# Nanobody substitutions against ribosome maturation factor RimM

Target, RimM from the Bacteroidota/Chlorobiota group: MSNPSPSGFMSIGHIDRAHGLQGEVKVIWELPDPSVIHNQENLVVFLKNNRGDLYPLRVLSIRTENKRNSVLFFVTFDQIANRSQAEAIQHHRLFIDTHLYDDWTHSAPEKNNNYDGFTAFDENGKLIGTIVPTDTPSVQPLVQVATTKGSLLIPLVEPYLVEINTTEQTIQFSNVDNLLDL

Starting nanobody, numbered sequentially along the chain: EVQLVESGGGLVEAGGSLRLSCVASGLTSSINIMAWFRQVPGQEREFVSHITVKSGSTYYADSVKGRFTISRDNAKNAMYLQMNELKPDDTAVYYCAAFIFYITSSGQLDVDTFWGQGTQVTVSS

Folding the sequences together gives this model.
């Protein structure tokens, strides 16, 4: 008899911090288009316990706040009704079923453009570093770049992605200075 | 400690019905959520349905919505899955699960998980 496995589930983000007194948490989504979250009725997400086993939390409400170049998401869950309970789930990752994830992203998950060893440049032609394998699964297309200051994860989407040149084995990015602060 | 025993699986023709049962024993008063999962060997585990013990609220995966109904009998510490309009794609081992939520001494949420041994459902075409 096998125990249930986390395979078949994809990480979609994580809980940042408790917000307010009513069990709300700020959620950082790691989706290509987080707006799909607004259309979900009766959403169930999964978290891992301390032993790595998945367990469900039903989303009760989602609200947003606009802030400059980002949208903040605040979520409440069944079973999480006050600030103490919200604080108890800080920093946990959220997972969904792979089938629902595929519906949300419209991406081809097996489409694997391996750019390991490619050279990354900024919009001015300045070397950022070399693309290396990532050991962190992600729900969005991105690459890990080894720089002189450490590792950097850069999304392979606008506005960051300018051009991929497979013949020269290079990728040109823009707006990467903001990512160096993260 | 919680023990879960599933029953009610079997062979049924497409379009037919089965009712699965899961009886819980042990420290059952602490259970917050009970659920059904299913797995076809060589395929990914699939969530089917859950019921929140306190409120009775239910949720269903899209693939079973409208055909399956989860319910609970508090007096018997039993959970049921009524499966109607069964399809060959519903063929799987069905597992009962129970979840107990608590706050650790360090202030973190932890959840004890308990699983049954599973019951085979086979839907013939």
């Amino acid at each position: 008899m096998s125990n249930p496995s986390p395979s078949g589930f994809m990480s979609i983000g994580h809980i940042d911090r408790a917000h307010g007194l009513q069990g709300e948490v700020k959620v950082i989504w790691e989706l290509p288009d987080p707006s799909v979250i607004h259309n979900q009725e009766n959403l169930v997400v999964f978290l891992k316990n301390n032993r790595g086993d998945l367990y469900p939390l039903r989303v009760l409400s989602i609200r947003t706040e606009n802030k400059r170049n980002s949208v903040l998401f605040f979520v409440t869950f069944d079973q999480i009704a006050n600030r103490s309970q919200a604080e108890a789930i800080q920093h946990h990752r959220l997972f969904i079923d792979t089938h629902l994830y595929d519906d949300w992203t419209h991406s081809a998950p097996e489409k694997n453009n391996n750019y390991d060893g490619f050279t990354a440049f900024d919009e001015n032609g300045k070397l950022i570093g070399t693309i290396v394998p990532t050991d962190t699964p992600s729900v969005q297309p991105l690459v890990q770049v080894a720089t002189t200051k450490g590792s950097l994860l850069i999304p392979l989407v606008e506005p960051y992605l300018v051009e991929i040149n497979t013949t020269e084995q290079t990728i040109q990015f823009s707006n990467v200075d903001n990512l160096l602060d993260l | 400690e919680v023990q879960l025993v599933e029953s009610g699986g079997g062979l049924v023709e497409a379009g037919g019905s089965l009712r699965l049962s899961c009886v819980a024993s042990g420290l059952t008063s602490s259970i917050n959520i009970m659920a059904w999962f299913r797995q076809v060997p060589g395929q990914e585990r699939e969530f089917v349905s859950h019921i929140t013990v306190k409120s009775g609220s239910t949720y269903y995966a899209d693939s079973v919505k409208g055909r399956f109904t989860i319910s609970r009998d508090n007096a018997k510490n039993a959970m049921y899955l009524q499966m109607n309009e069964l399809k060959p794609d519903d063929t799987a081992v069905y597992y009962c699960a129970a979840f107990i939520f608590y706050i650790t001494s360090s202030g973190q949420l932890d959840v004890d998980t308990f699983w049954g041994q599973g019951t085979q459902v086979t839907v013939s075409s």

All structures and outcomes described here are computational predictions, not experimental measurements.

## 1. Ile33→Glu

Consider Ile33→Glu, in CDR1. It is predicted to help binding. Isoleucine packs against target Pro56; glutamate keeps that contact and adds a hydrogen bond to target Gln79, which may outweigh its unfavorable proximity to the acidic target Asp78. Elsewhere, binder Phe37 and Glu46 pick up target Phe9 and His99, while binder Leu109 loses its packing on target Ala88 and binder Thr113 leaves target Asp53. This variant becomes the baseline.

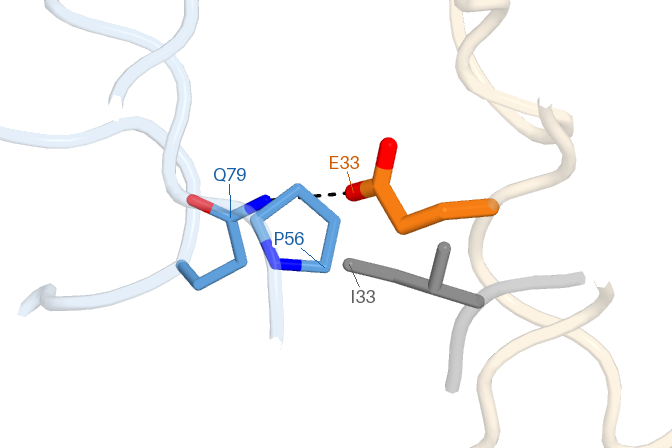
Ile33→Glu beside target Pro56 and Gln79, with the old side chain in gray, the new one in orange and target residues in blue. Throughout, dashed lines are the polar contacts of just the one model drawn; only those that persist from model to model count as bonds in the text.

## 2. Leu109→Ile and Asp110→Glu

Together, Leu109→Ile and Asp110→Glu greatly weaken predicted binding. In the baseline CDR3, Leu109 packs against target Ile89, while Asp110 hydrogen-bonds to target Asn49 and forms a salt bridge with target Arg51. The variant cannot be placed reliably on the target. Both substitutions preserve chemical character, so branching or length may matter here, although their effects cannot be separated.

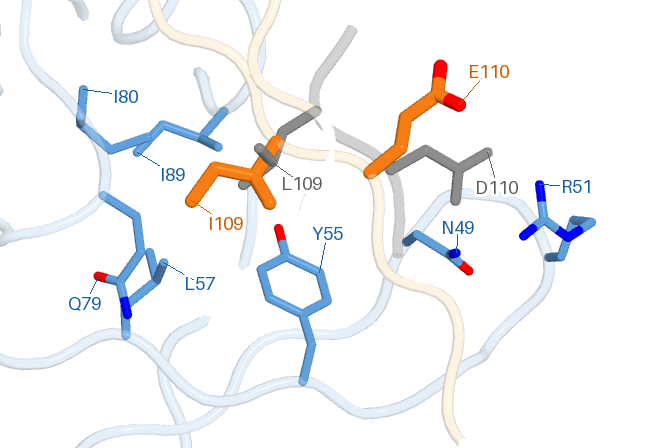
Leu109→Ile and Asp110→Glu, overlaid on the baseline pose, near target Asn49, Arg51 and Ile89.

## 3. Thr104→Asp and Gly107→Ser

If Thr104→Asp and Gly107→Ser were made in CDR3, predicted binding would be severely compromised. Position 104 has no persistent target contact with either residue. Gly107 grazes target Ser84 and Ala88, and serine grazes only Ala88. Binder Leu109 gains a backbone hydrogen bond to target Ala88, but binder Ile103 and Glu46 lose target Gln85 and His99. These small shifts do not readily explain so large a loss.

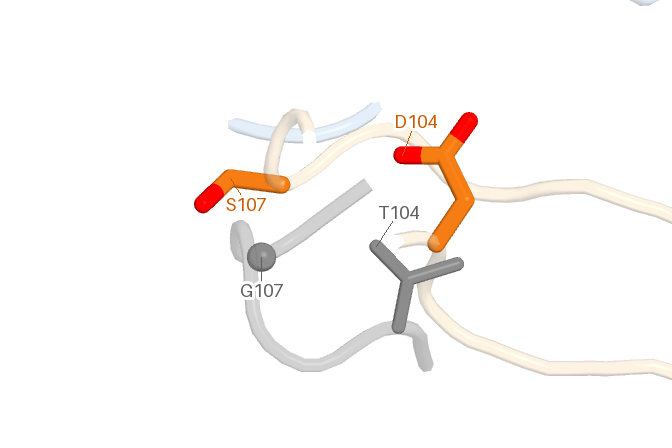
Thr104→Asp and Gly107→Ser, with no target residue near enough to be drawn.

## 4. Asp110→Arg

With Asp110→Arg, the binder is predicted to bind far less readily, and no dependable bound arrangement emerges. The substitution removes the carboxylate that engages target Asn49 and Arg51 and puts a long, positive side chain in its place. Loss of the salt bridge, compounded by repulsion from Arg51, is a likely cause.

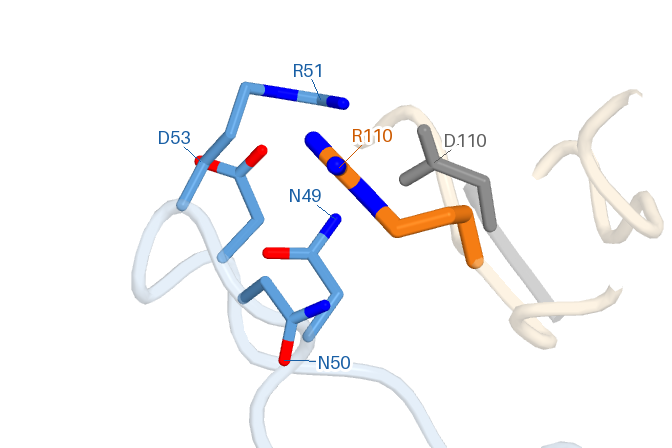
Asp110→Arg, overlaid on the baseline pose, near target Asn49, Asn50, Arg51 and Asp53.

## 5. Thr52→Asn and Gly107→Ser

If Thr52→Asn and Gly107→Ser are introduced, the computed verdict is a large impairment. Thr52, in CDR2, only brushes target Arg58 and Asp78, whereas asparagine hydrogen-bonds to Asp78. Ser107 remains at the margin, by target Ser84. Meanwhile, binder Glu46 loses its hydrogen bond to target His99, and binder Phe101 its packing on target Pro56. The new bond evidently does not secure a better interface, but neither substitution can be blamed individually.

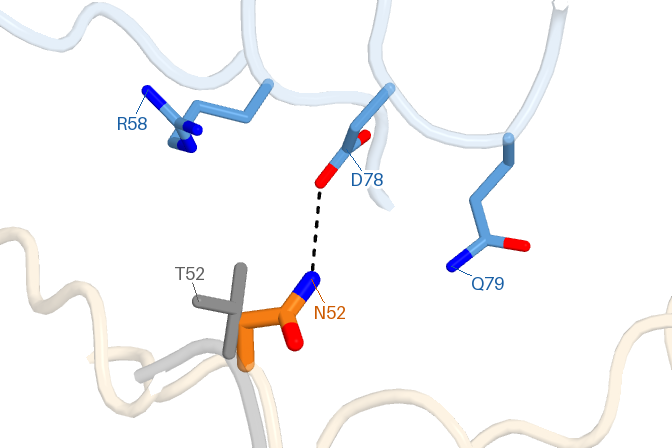
Thr52→Asn beside target Arg58, Asp78 and Gln79.

## 6. Gln108→Met

Take Gln108→Met, in CDR3. It is predicted to hurt binding. Glutamine lies lightly against target Asn50 and Ala88, and methionine retains only the faint contact with Ala88. A hydrophobic side chain may gain little at this edge of the interface, though such slight contacts offer no firm explanation.

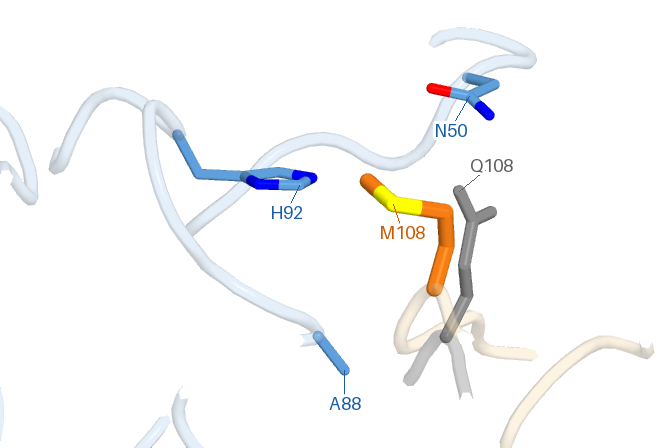
Gln108→Met near target Asn50, Ala88 and His92.

## 7. Thr58→Leu and Val111→Met

The pair Thr58→Leu and Val111→Met sharply weakens predicted binding, leaving the binder's position uncertain. In the baseline, Thr58 in CDR2 scarcely reaches target Asn42. Val111 in CDR3 is more engaged, packing on target Tyr55 and hydrogen-bonding through its backbone to target Arg51. A longer, flexible methionine might disturb that fit, but a contribution from Leu58 cannot be excluded.

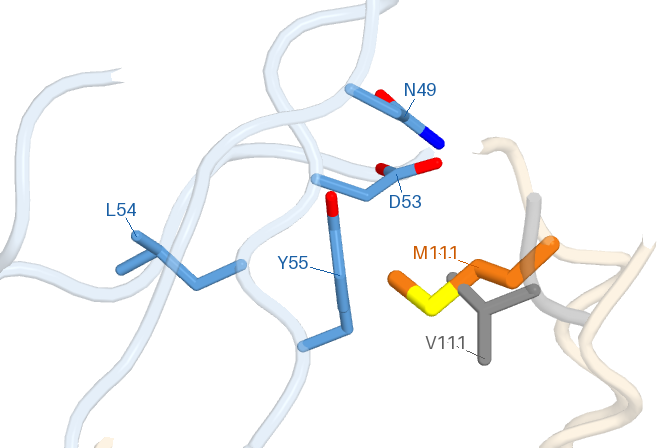
Val111→Met near target Asn49, Asp53, Leu54 and Tyr55.

## 8. Thr52→Asn

If Thr52→Asn were made alone, predicted binding would be heavily compromised. No reliable complex is obtained, so the substitution is damaging even without Ser107. Threonine's slight contacts with target Arg58 and Asp78 do not account for this; its compact, branched shape may help hold CDR2 in a suitable conformation.

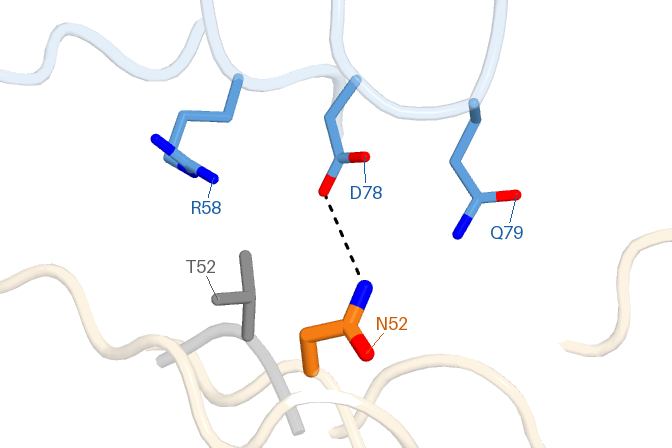
Thr52→Asn near target Arg58, Asp78 and Gln79.

## 9. Gln108→Arg

Carrying Gln108→Arg, the binder is expected to bind much less readily and has no well-defined placement. Glutamine's light contacts with target Asn50 and Ala88 give little warning of this. Since methionine also fares worse, the position may prefer a neutral, polar side chain, with arginine's bulk and charge imposing a further cost.

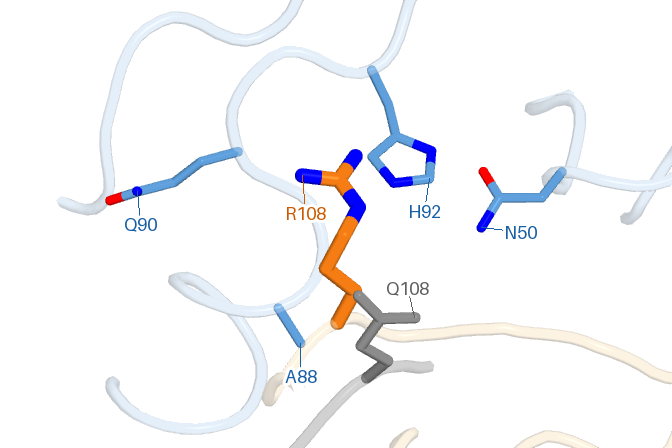
Gln108→Arg near target Asn50, Ala88, Gln90 and His92.

## 10. Phe99→Leu

If Phe99→Leu is introduced, the prediction is a severe impairment, with no trustworthy pose. Phe99, in CDR3, packs against Tyr55 and Pro56 on a target strand. Aromatic rings pack well against both tyrosine and proline, and leucine, though hydrophobic, probably lacks the broad, flat surface this site needs.

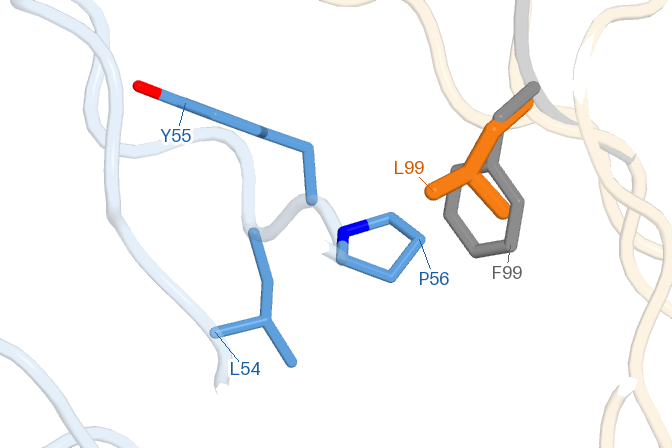
Phe99→Leu, overlaid on the baseline pose, beside target Leu54, Tyr55 and Pro56.

## 11. Asn32→Asp and Thr113→Val

Consider Asn32→Asp, in CDR1, with Thr113→Val, in CDR3. The pair is predicted to help binding greatly. Asn32 has no lasting target contact in the baseline, and aspartate just reaches target Gln79. Thr113 hydrogen-bonds to the backbone of target Leu54; valine, similar in shape but lacking the hydroxyl, packs against target Asp53 instead.

Further away, binder His50, Thr52 and the backbone of Ser57 all gain hydrogen bonds to target Arg58. Binder Glu33 and Phe101 lose their packing on target Pro56, and binder Glu46 its hydrogen bond to target His99. The benefit may come from a reseating that lets CDR2 hold Arg58, but it cannot be assigned to either substitution alone. This variant becomes the baseline.

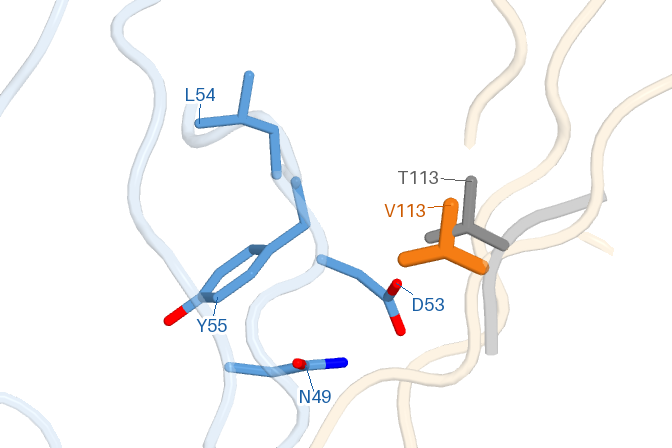
Thr113→Val near target Asn49, Asp53, Leu54 and Tyr55.

## 12. Tyr59→Arg and Asp110→Lys

Combining Tyr59→Arg with Asp110→Lys drastically weakens predicted binding, and the complex is no longer modelled with confidence. Tyr59, in CDR2, packs against target Asn42, Leu43, Val44 and Leu100, a largely hydrophobic patch that seems ill suited to arginine. Lys110 cannot replace aspartate's salt bridge to target Arg51. Either change could be responsible, and the result agrees with the earlier charge reversal at position 110.

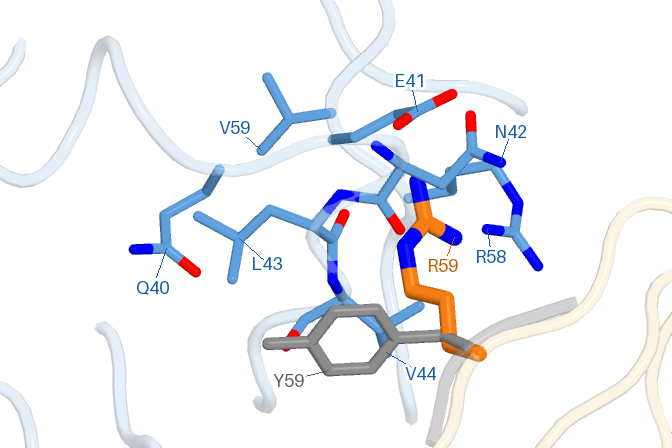
Tyr59→Arg, overlaid on the baseline pose, near target Asn42, Leu43, Val44 and Arg58.

## 13. Thr52→Asn

If Thr52→Asn were made on the new baseline, predicted binding would be compromised. Threonine now hydrogen-bonds to target Arg58, and asparagine trades that partner for target Asp78. The exchange appears unfavorable. Because asparagine is also harmful on the earlier baseline, which lacks the Arg58 bond, side-chain shape probably matters as well.

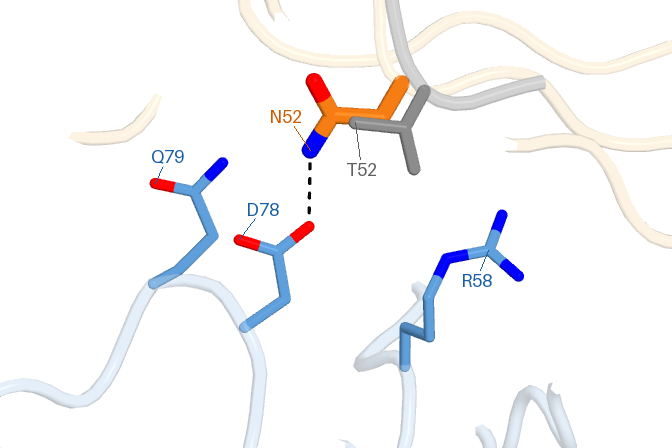
Thr52→Asn beside target Arg58, Asp78 and Gln79.

## 14. Thr52→Asn and Gly107→Ser

With Thr52→Asn and Gly107→Ser, the binder is predicted to bind less readily than the baseline. Position 52 again switches from target Arg58 to Asp78. Ser107 makes a backbone hydrogen bond to target Ser84, which glycine only skims, while binder Leu109 loses its packing on target Gln79. The outcome resembles that of Asn52 alone, suggesting that serine offers no rescue.

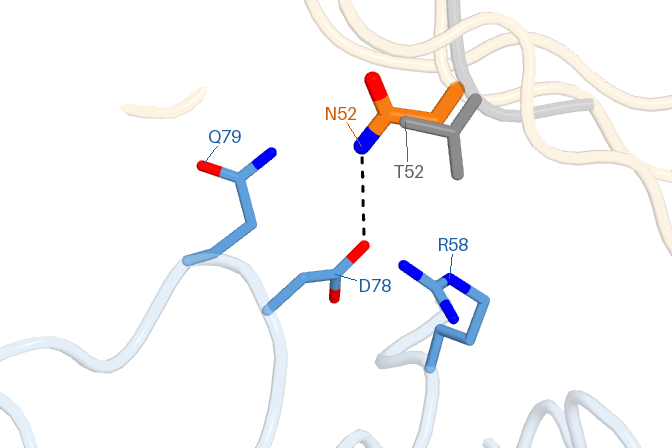
Thr52→Asn with target Arg58, Asp78 and Gln79.

## 15. Gly107→Ser

If Gly107→Ser is introduced alone, the computed verdict is essentially no change. Both residues make only glancing contact with target Ser84, and binder Ile103 gains packing on target Gln85 without evident benefit. This tolerance points toward the partner substitutions as the cause of the earlier losses involving Ser107, although Thr104→Asp is never tested alone. The baseline is retained.

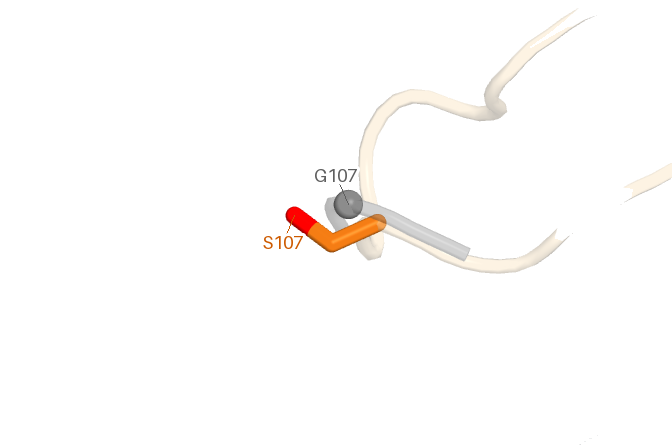
Gly107→Ser, with no target residue close enough to be drawn.

## Final design

The best design is variant 11, which carries Asn32→Asp, Ile33→Glu and Thr113→Val. It is predicted to bind far better than the starting nanobody, with a confidently modelled interface.

Final sequence: EVQLVESGGGLVEAGGSLRLSCVASGLTSSIDEMAWFRQVPGQEREFVSHITVKSGSTYYADSVKGRFTISRDNAKNAMYLQMNELKPDDTAVYYCAAFIFYITSSGQLDVDVFWGQGTQVTVSS

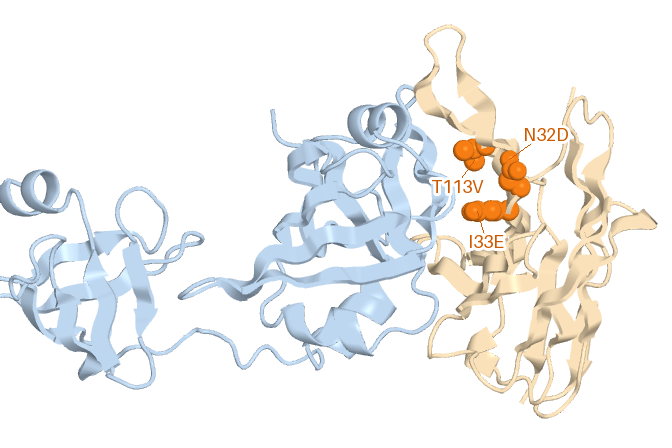
The final complex, with the target in pale blue, the binder in pale orange and side chains that differ from the start as orange spheres.

## What the predictions favor against RimM

The predictions favor aromatic packing on the target strand bearing Tyr55 and Pro56. Binder Phe99 covers both, with Phe101 and Val111 also meeting Tyr55, and leucine is a poor replacement at 99. Binder Tyr59 covers the patch around target Val44, and framework Phe37 and Phe47 pack on target Phe46, although no variant isolates these three binder residues.

Target Arg51 favors acidic partners, supplied by binder Asp110 and Asp112. Target Arg58 is held by hydrogen bonds from binder His50, Thr52 and the Ser57 backbone. Glutamate is preferred to isoleucine at binder position 33 despite the nearby target Asp78, while Asp32 and Val113 are supported only as a pair.

The changes to avoid are a positive charge at binder position 110, asparagine at 52, and methionine or arginine in place of Gln108. Even the conservative Ile109 and Glu110 combination fares badly, as do Leu58 with Met111 and Asp104 with Ser107, whereas Ser107 alone is tolerated in the final design. Against this target, neither chemical similarity nor an added hydrogen bond guarantees that predicted binding is preserved.